Interviewer: What is the target, and where does the binder sit?

Designer: It is a protein from Clostridia containing a Firmicutes-type TetR transcriptional regulator C-terminal domain. The site is a hydrophobic patch formed by helices and loops, with charged residues around its rim. Every structure and effect discussed here comes from prediction, with no binding measurements behind it.

Interviewer: The target sequence is: MGKNLKFVNEKHEKNYISLINKFVSKINKDIDVVLKLISIDEVYNIAKEYIKGTTIEFKELLNDSRMTNTALFIGELAYSFLIKKFAVKSISSTRNLDTDTRNFIINLLDSYATLDKQKISCA

The starting design, a 64-residue minibinder, is: MKEDEEELEEKISRMMDAYEKLYEKVEKINKDGKVDELFWLFALKMFRRILKLEEKLNKLEKKQ

This is the structural model for those sequences.
């Protein structure tokens, strides 16, 4: 039983563990964020078809017609961490995030250390 | 109250508009690491704030 404040639910955690086992040789803090995001069940059910070895075919994933608006937001956010460029186009769909998923993403972004430092530099 | 919801919706809308304008500008410059990295980090901060404001708005809309 995984009591984990970092995951939306137990299914999300299981999905993540499956992914990280495949990516252990390439893991870093940015890749870890990518895996935590695409392992969210709404995204993972589609994303698992686009994982080839340690490569995620994001362009194909983000164009898959089965992707809901919220899955697109999560997928685009994950892609942003992979390429280190902001690639989110689906910002208007964030209203549709359920509470657990929203809180997970907020907490994930909070734990990403550079955001707090950027607050100070923007002043 | 409905005025509070309208103020919050307007703030969210302004932040989304600012993001879209910045996104378009960065997309045109999409060649190098430095401008993209600063925008990426700033945009993550904007998203966190938008997500929090949307949570607050959702709670207000549920009240009678």
């Amino acid at each position: 039983m995984g009591k984990n404040l970092k995951f939306v639910n137990e299914k999300h955690e299981k999905n993540y563990i499956s992914l990280i086992n495949k990516f252990v040789s390439k893991i870093n803090k940015d890749i870890d964020v990518v895996l935590k995001l695409i392992s969210i069940d709404e995204v993972y059910n589609i994303a698992k078809e686009y994982i080839k070895g340690t490569t995620i075919e994001f362009k194909e994933l983000l164009n898959d017609s089965r992707m809901t608006n919220t899955a697109l937001f999560i997928g685009e956010l994950a892609y942003s961490f992979l390429i280190k460029k902001f690639a989110v186009k689906s910002i208007s769909s964030t209203r549709n995030l359920d509470t657990d998923t929203r809180n997970f993403i907020i907490n994930l972004l909070d734990s990403y250390a550079t955001l707090d430092k950027q607050k100070i530099s923007c002043a | 109250m409905k005025e509070d919801e309208e103020e919050l919706e307007e703030k969210i809308s302004r932040m989304m508009d600012a993001y879209e304008k910045l996104y378009e500008k960065v997309e045109k410059i999409n060649k190098d690491g430095k401008v993209d990295e600063l925008f990426w980090l700033f945009a993550l901060k904007m998203f966190r704030r938008i997500l929090k404001l949307e949570e607050k708005l959702n709670k207000l809309e549920k009240k009678q």

How do the two meet?

Designer: The binder's second helix lays Trp40, Leu44, Phe47, Ile50 and Leu51 across the patch, from the target's Phe81 to its Ile106. The first helix adds Met16, Tyr19 and Tyr23 around target Phe86 and Ile91. Salt bridges reach the target's Lys85, Arg95, Arg102 and Asp110. Each variant is built on the best design so far, the incumbent, and compared with it.

Interviewer: How does Y23A+E61K fare?

Designer: It comes out about level, so the starting design stays. Binder Tyr23 rests against target Phe86, Ala87 and Lys89, and binder Glu61 pairs with target Arg95. Neither replacement keeps a steady contact, and a hydrogen bond to the target's Val88 backbone and a salt bridge to its Lys85 also go. The contacts don't explain why these losses cost so little.

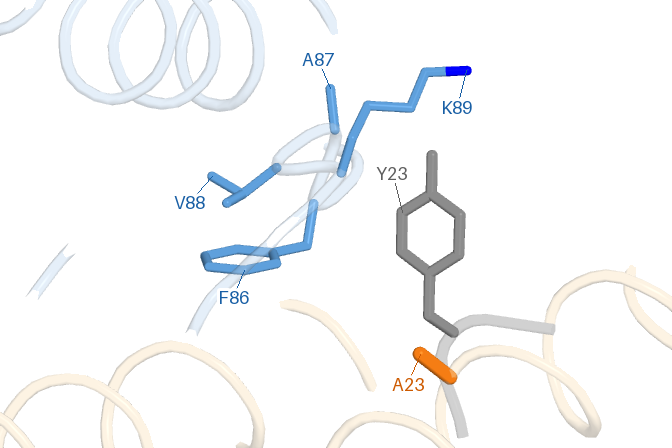
Y23A beside target Phe86, Ala87, Val88 and Lys89, with the old side chain gray, the new one orange and target residues blue. These views use one predicted model apiece and draw its polar contacts as dashes; the text goes by what most predictions agree on, which may be fewer bonds.

Interviewer: What about L44I, in the second helix?

Designer: The prediction is essentially a tie, and Leu44 is retained. Leucine touches target Phe81 and Tyr112, while isoleucine touches Phe81 and Leu109. The salt bridge to target Lys85 and binder Ile50's contact with target Ile91 drop out. Two similarly sized hydrophobic side chains seem to serve about equally here.

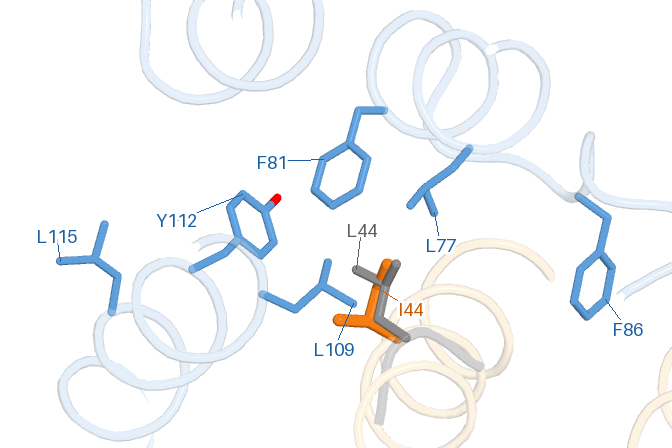
L44I among target residues including Phe81, Leu109 and Tyr112.

Interviewer: And E54Q+E55S, further along that helix?

Designer: That variant comes out ahead in the prediction and becomes the incumbent. Binder Glu54 forms a salt bridge with target Arg102 and hydrogen bonds with target Thr94 and the Arg95 backbone. Neutral Gln54 lets go of Arg95 but hydrogen bonds to both Thr94 and Arg102. Binder Glu55 leans on that same Arg102, whereas serine only grazes the area. Neutral polar groups may suit this edge, though neither substitution can be credited alone.

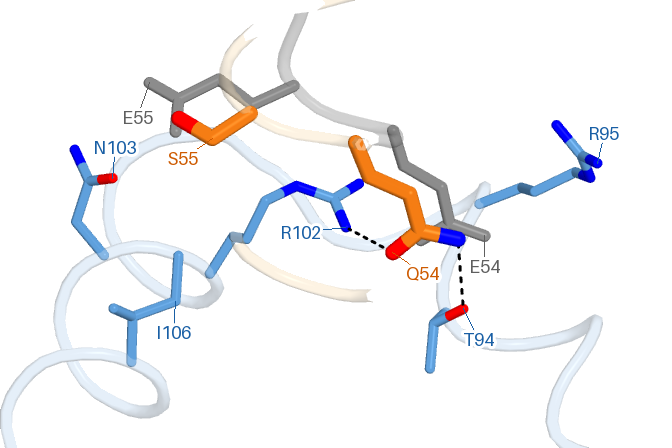
E54Q+E55S with target Thr94, Arg95, Arg102, Asn103 and Ile106.

Interviewer: What does K62R do?

Designer: It makes no real difference and is not kept. Binder Lys62, late in the second helix, only brushes target Thr99. Arginine preserves the charge and finds no lasting partner.

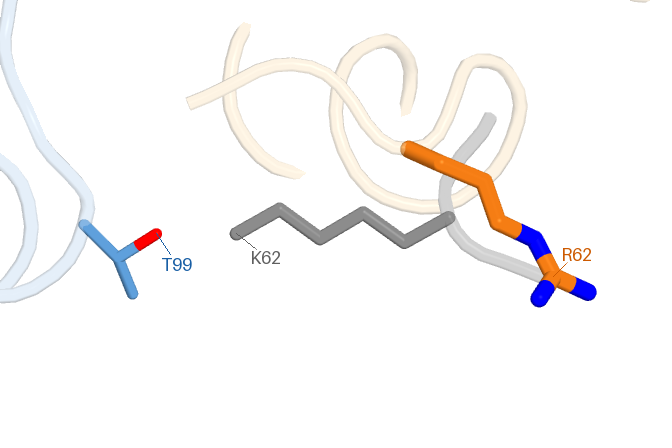
K62R near target Thr99.

Interviewer: How about reversing a charge with K45D?

Designer: This one comes out behind, so Lys45 stays. Neither side chain holds a steady target contact from this second-helix position, so the contacts offer no explanation. One possibility is that added negative charge is unwelcome near a target region carrying Asp110 and Asp116.

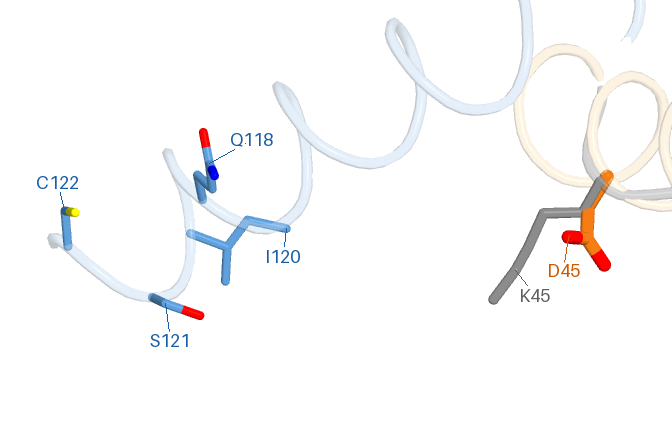
K45D alongside target Gln118, Ile120, Ser121 and Cys122.

Interviewer: What happens with V35M, in the loop between the binder's helices?

Designer: The prediction puts it ahead, and Met35 is carried forward. Neither valine nor methionine engages the target directly, but contacts shift elsewhere. Binder Tyr19 gains packing against target Val88, and binder Leu22 and Val26 meet target Phe86, which loses its contacts with binder Trp40 and Phe47. The longer, unbranched side chain may change how the helices settle, bringing the first one closer to the target.

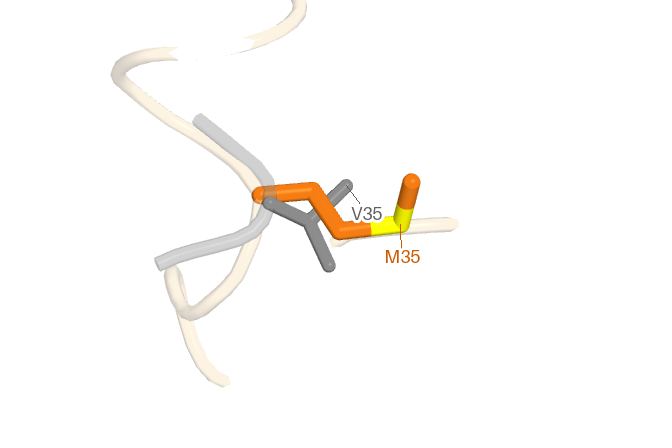
V35M in the binder's loop, with no target residue close enough to draw.

Interviewer: And Q64M, at the binder's C-terminus?

Designer: It falls behind, and glutamine remains. Position 64 has no stable partner on the target either way. Binder Tyr19 loses its packing against target Val88, but it is unclear how so distant a substitution would cause that.

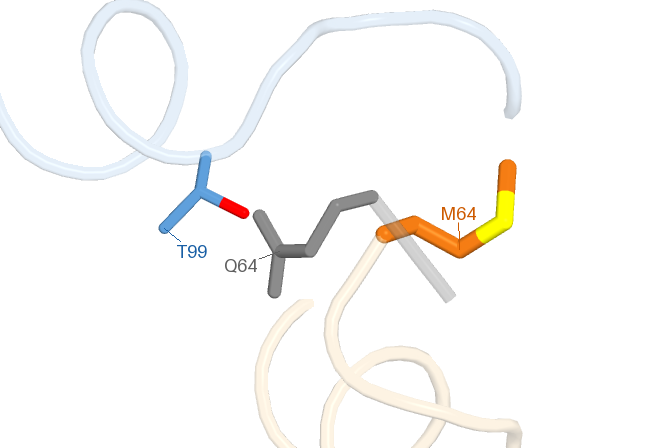
Q64M with target Thr99.

Interviewer: How does E24F turn out, in the first helix?

Designer: It comes out ahead and joins the incumbent. Neither the glutamate nor the phenylalanine makes a sustained target contact, so the interface doesn't account for the gain. Exchanging a charge for an aromatic ring might affect the binder's own structure, but that is conjecture.

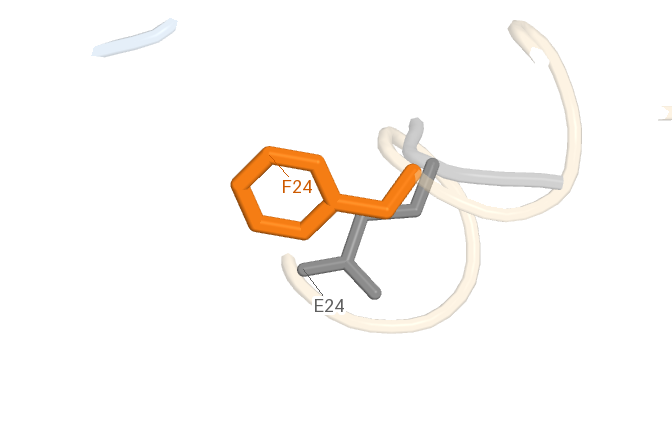
E24F on the binder's first helix, with no target residue within drawing range.

Interviewer: What about W40N+L51V?

Designer: That variant lands far behind in the prediction and is dropped. Binder Trp40 lies against target Ser80, Phe81, Lys84, Lys85 and Tyr112, and hydrogen bonds to Ser80's side chain and backbone. Asparagine finds backbone hydrogen bonds to target Lys84 and Phe86, but keeps only Lys85 as a packing partner. Shortening binder Leu51 to valine retains target Thr94 and Ile106 while losing Arg102 and Ile105. Reduced packing at both ends of the patch is a likely cause, though this pair cannot separate the two effects.

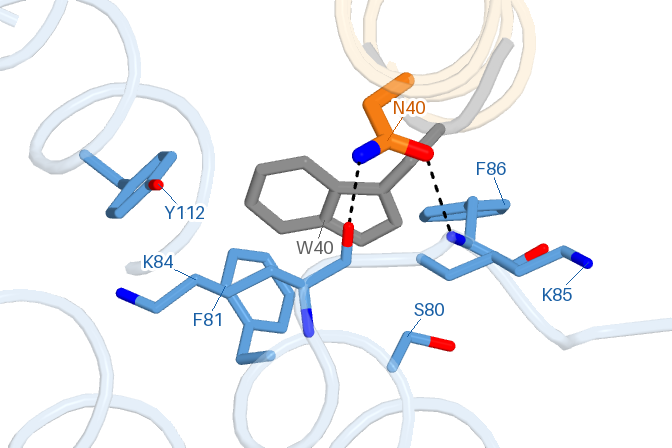
W40N with target Ser80, Phe81, Lys84, Lys85, Phe86 and Tyr112.

Interviewer: What comes of E27M?

Designer: It draws level with the incumbent, which keeps Glu27. Neither residue steadily touches the target from this first-helix position. Binder Tyr23 loses its contact with target Ala87, apparently at little cost.

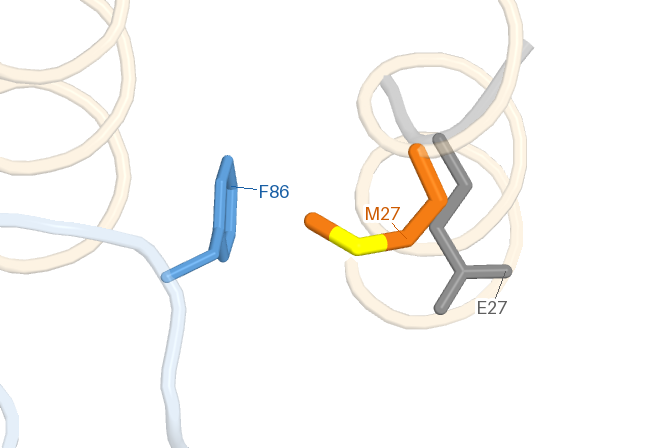
E27M near target Phe86.

Interviewer: And Y23T+W40F?

Designer: The pair comes out behind, and neither substitution is kept. Binder Tyr23 covers the target stretch from Phe86 to Lys89, which threonine no longer holds. Binder Phe40 preserves much of tryptophan's packing, trading target Tyr112 for Phe86, but its ring has no donor for the hydrogen bonds to target Ser80. Binder Glu9 and Ser13 also lose their links to target Arg95. Since an earlier variant tolerates losing Tyr23, position 40 is the likelier cause, although the backgrounds differ.

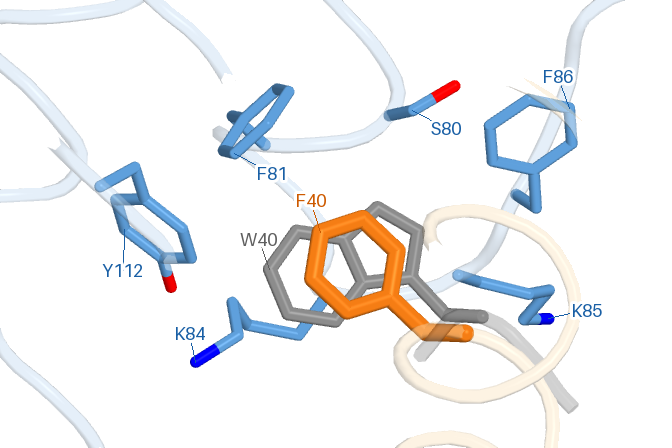
W40F among target residues including Ser80, Phe81, Phe86 and Tyr112.

Interviewer: What does W40L do alone?

Designer: It comes out far behind, so Trp40 stays. Leucine reaches only target Ser80 and Lys84, giving up Phe81, Lys85, Tyr112 and the hydrogen bonds. Binder Glu9, Ser13 and Met16 also disengage from target Arg95. This isolates position 40 and suggests that hydrophobicity alone is insufficient there: the site seems to favor tryptophan's broad ring and its NH donor.

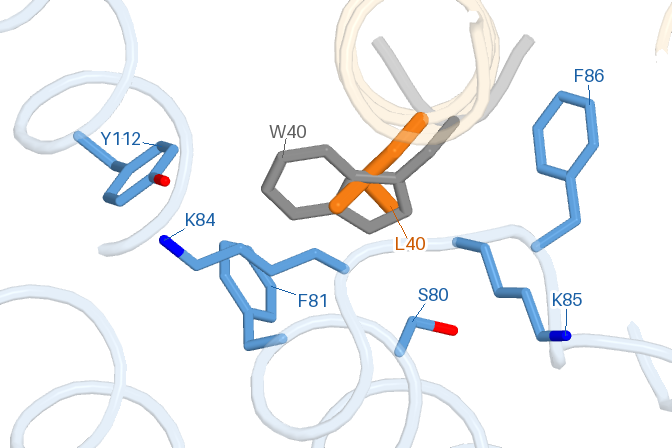
W40L with target Ser80, Phe81, Lys84, Lys85, Phe86 and Tyr112.

Interviewer: How does F47A+N58V compare?

Designer: It moves ahead in the prediction and becomes the incumbent. Binder Phe47 sits against target Leu77, Val88 and Ile91, while alanine just skims Ile91. Binder position 58 only brushes target Thr99 and Arg102, before and after. The new contacts lie elsewhere: binder Leu41 meets target Thr114, and binder Lys45 rests on target Leu115 and hydrogen bonds to its backbone. Removing the bulky ring may let the helix settle against the target's C-terminal segment, but the two substitutions are not tested separately.

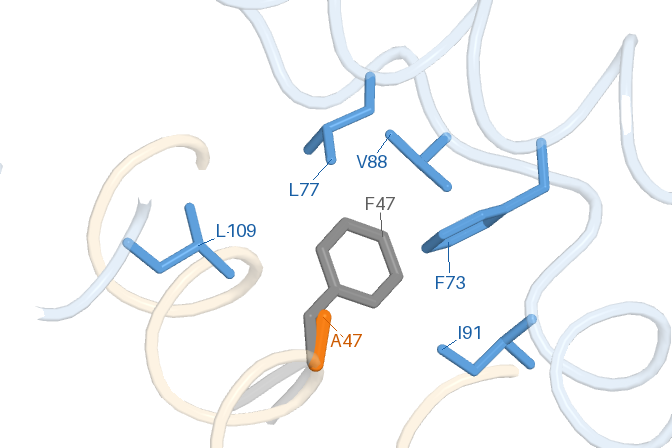
F47A facing target Phe73, Leu77, Val88, Ile91 and Leu109.

Interviewer: And I50A, one helical turn along?

Designer: The prediction places it behind, and Ile50 is retained. Isoleucine presses against target Ile91, which alanine scarcely reaches. Binder Glu20 exchanges its contact with that Ile91 for a hydrogen bond to target Ser90, and binder Lys45 loses its hold on target Leu115. With binder position 47 already small, a further truncation may leave this hydrophobic spot too thinly covered.

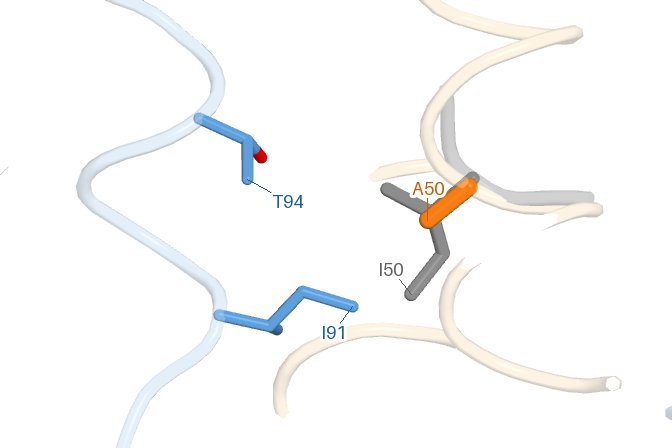
I50A beside target Ile91 and Thr94.

Interviewer: What about M46F+L51Q?

Designer: It trails far behind and is discarded. In the incumbent, binder Met46 lightly touches target Cys122, and binder Leu51 nestles among target Thr94, Arg102, Ile105 and Ile106. The variant cannot be placed on the target with confidence, so there are no reliable new contacts to compare. A polar amide may fit poorly against the two isoleucines, or the new ring may crowd the target's tail, or both.

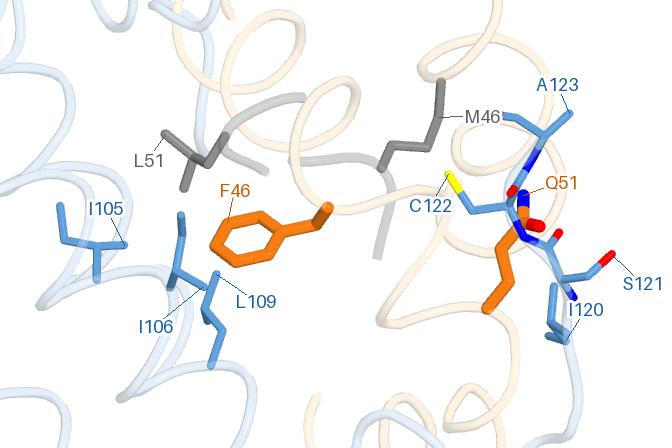
M46F+L51Q laid onto the earlier design's pose, with target Ile105, Ile106, Leu109 and Ile120 through Ala123.

Interviewer: How does K45R do?

Designer: It comes out about even, so lysine stays. Binder Lys45 touches target Leu115 and Ile120 and hydrogen bonds to the Leu115 backbone, while arginine keeps only the Leu115 packing. Taken with K45D, this suggests that charge may matter more here than that particular hydrogen bond.

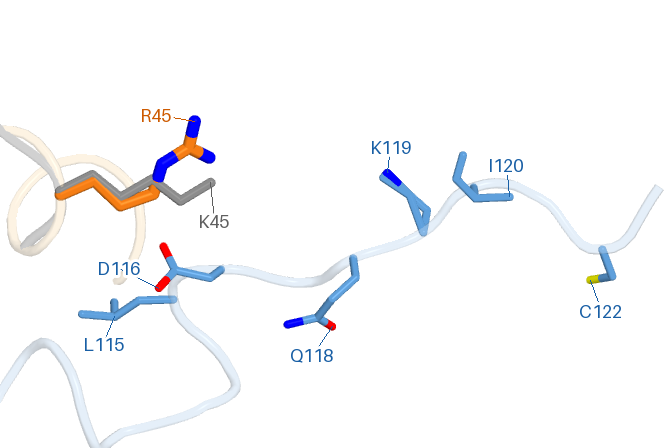
K45R with target residues including Leu115, Asp116 and Ile120.

Interviewer: Which design is best overall?

Designer: The one carrying E24F+V35M+F47A+E54Q+E55S+N58V. It comes out far ahead of the starting design in the prediction, with a confidently modelled interface.

Its sequence is: MKEDEEELEEKISRMMDAYEKLYFKVEKINKDGKMDELFWLFALKMARRILKLQSKLVKLEKKQ

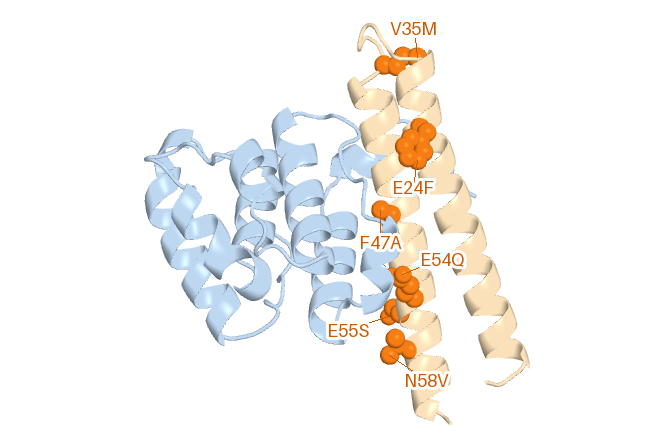
The whole final complex, with the target pale blue, the binder pale orange and side chains that differ from the start as orange spheres.

Interviewer: So what does this target want from a binder?

Designer: The predictions most clearly favor tryptophan at binder position 40, spread across target Phe81, Lys84, Lys85 and Tyr112 and hydrogen bonded to Ser80. They also favor a substantial hydrophobic side chain at 50, against target Ile91. Leucine at 51, against target Ile105 and Ile106, looks worth keeping, although both variants that replace it carry another substitution. In the final model, binder Met16, Tyr19, Leu22, Tyr23 and Val26 add cover around target Phe86 and Ile91.

At the rim, the favored design has lysine at 45, where arginine does about as well, and uses Arg48 and Lys52 to meet the target's aspartates. Its neutral Gln54 and Ser55 hydrogen bond to target Thr94, Arg102 and Asn103. Binder Ala47 and Val58 are favored as a pair, and Phe24 and Met35 help without steady target contacts.

On the binder, the predictions argue against shrinking Trp40, trimming Ile50 to alanine, and placing aspartate at 45 or methionine at 64. Less certainly, they argue against a shorter or polar side chain at 51.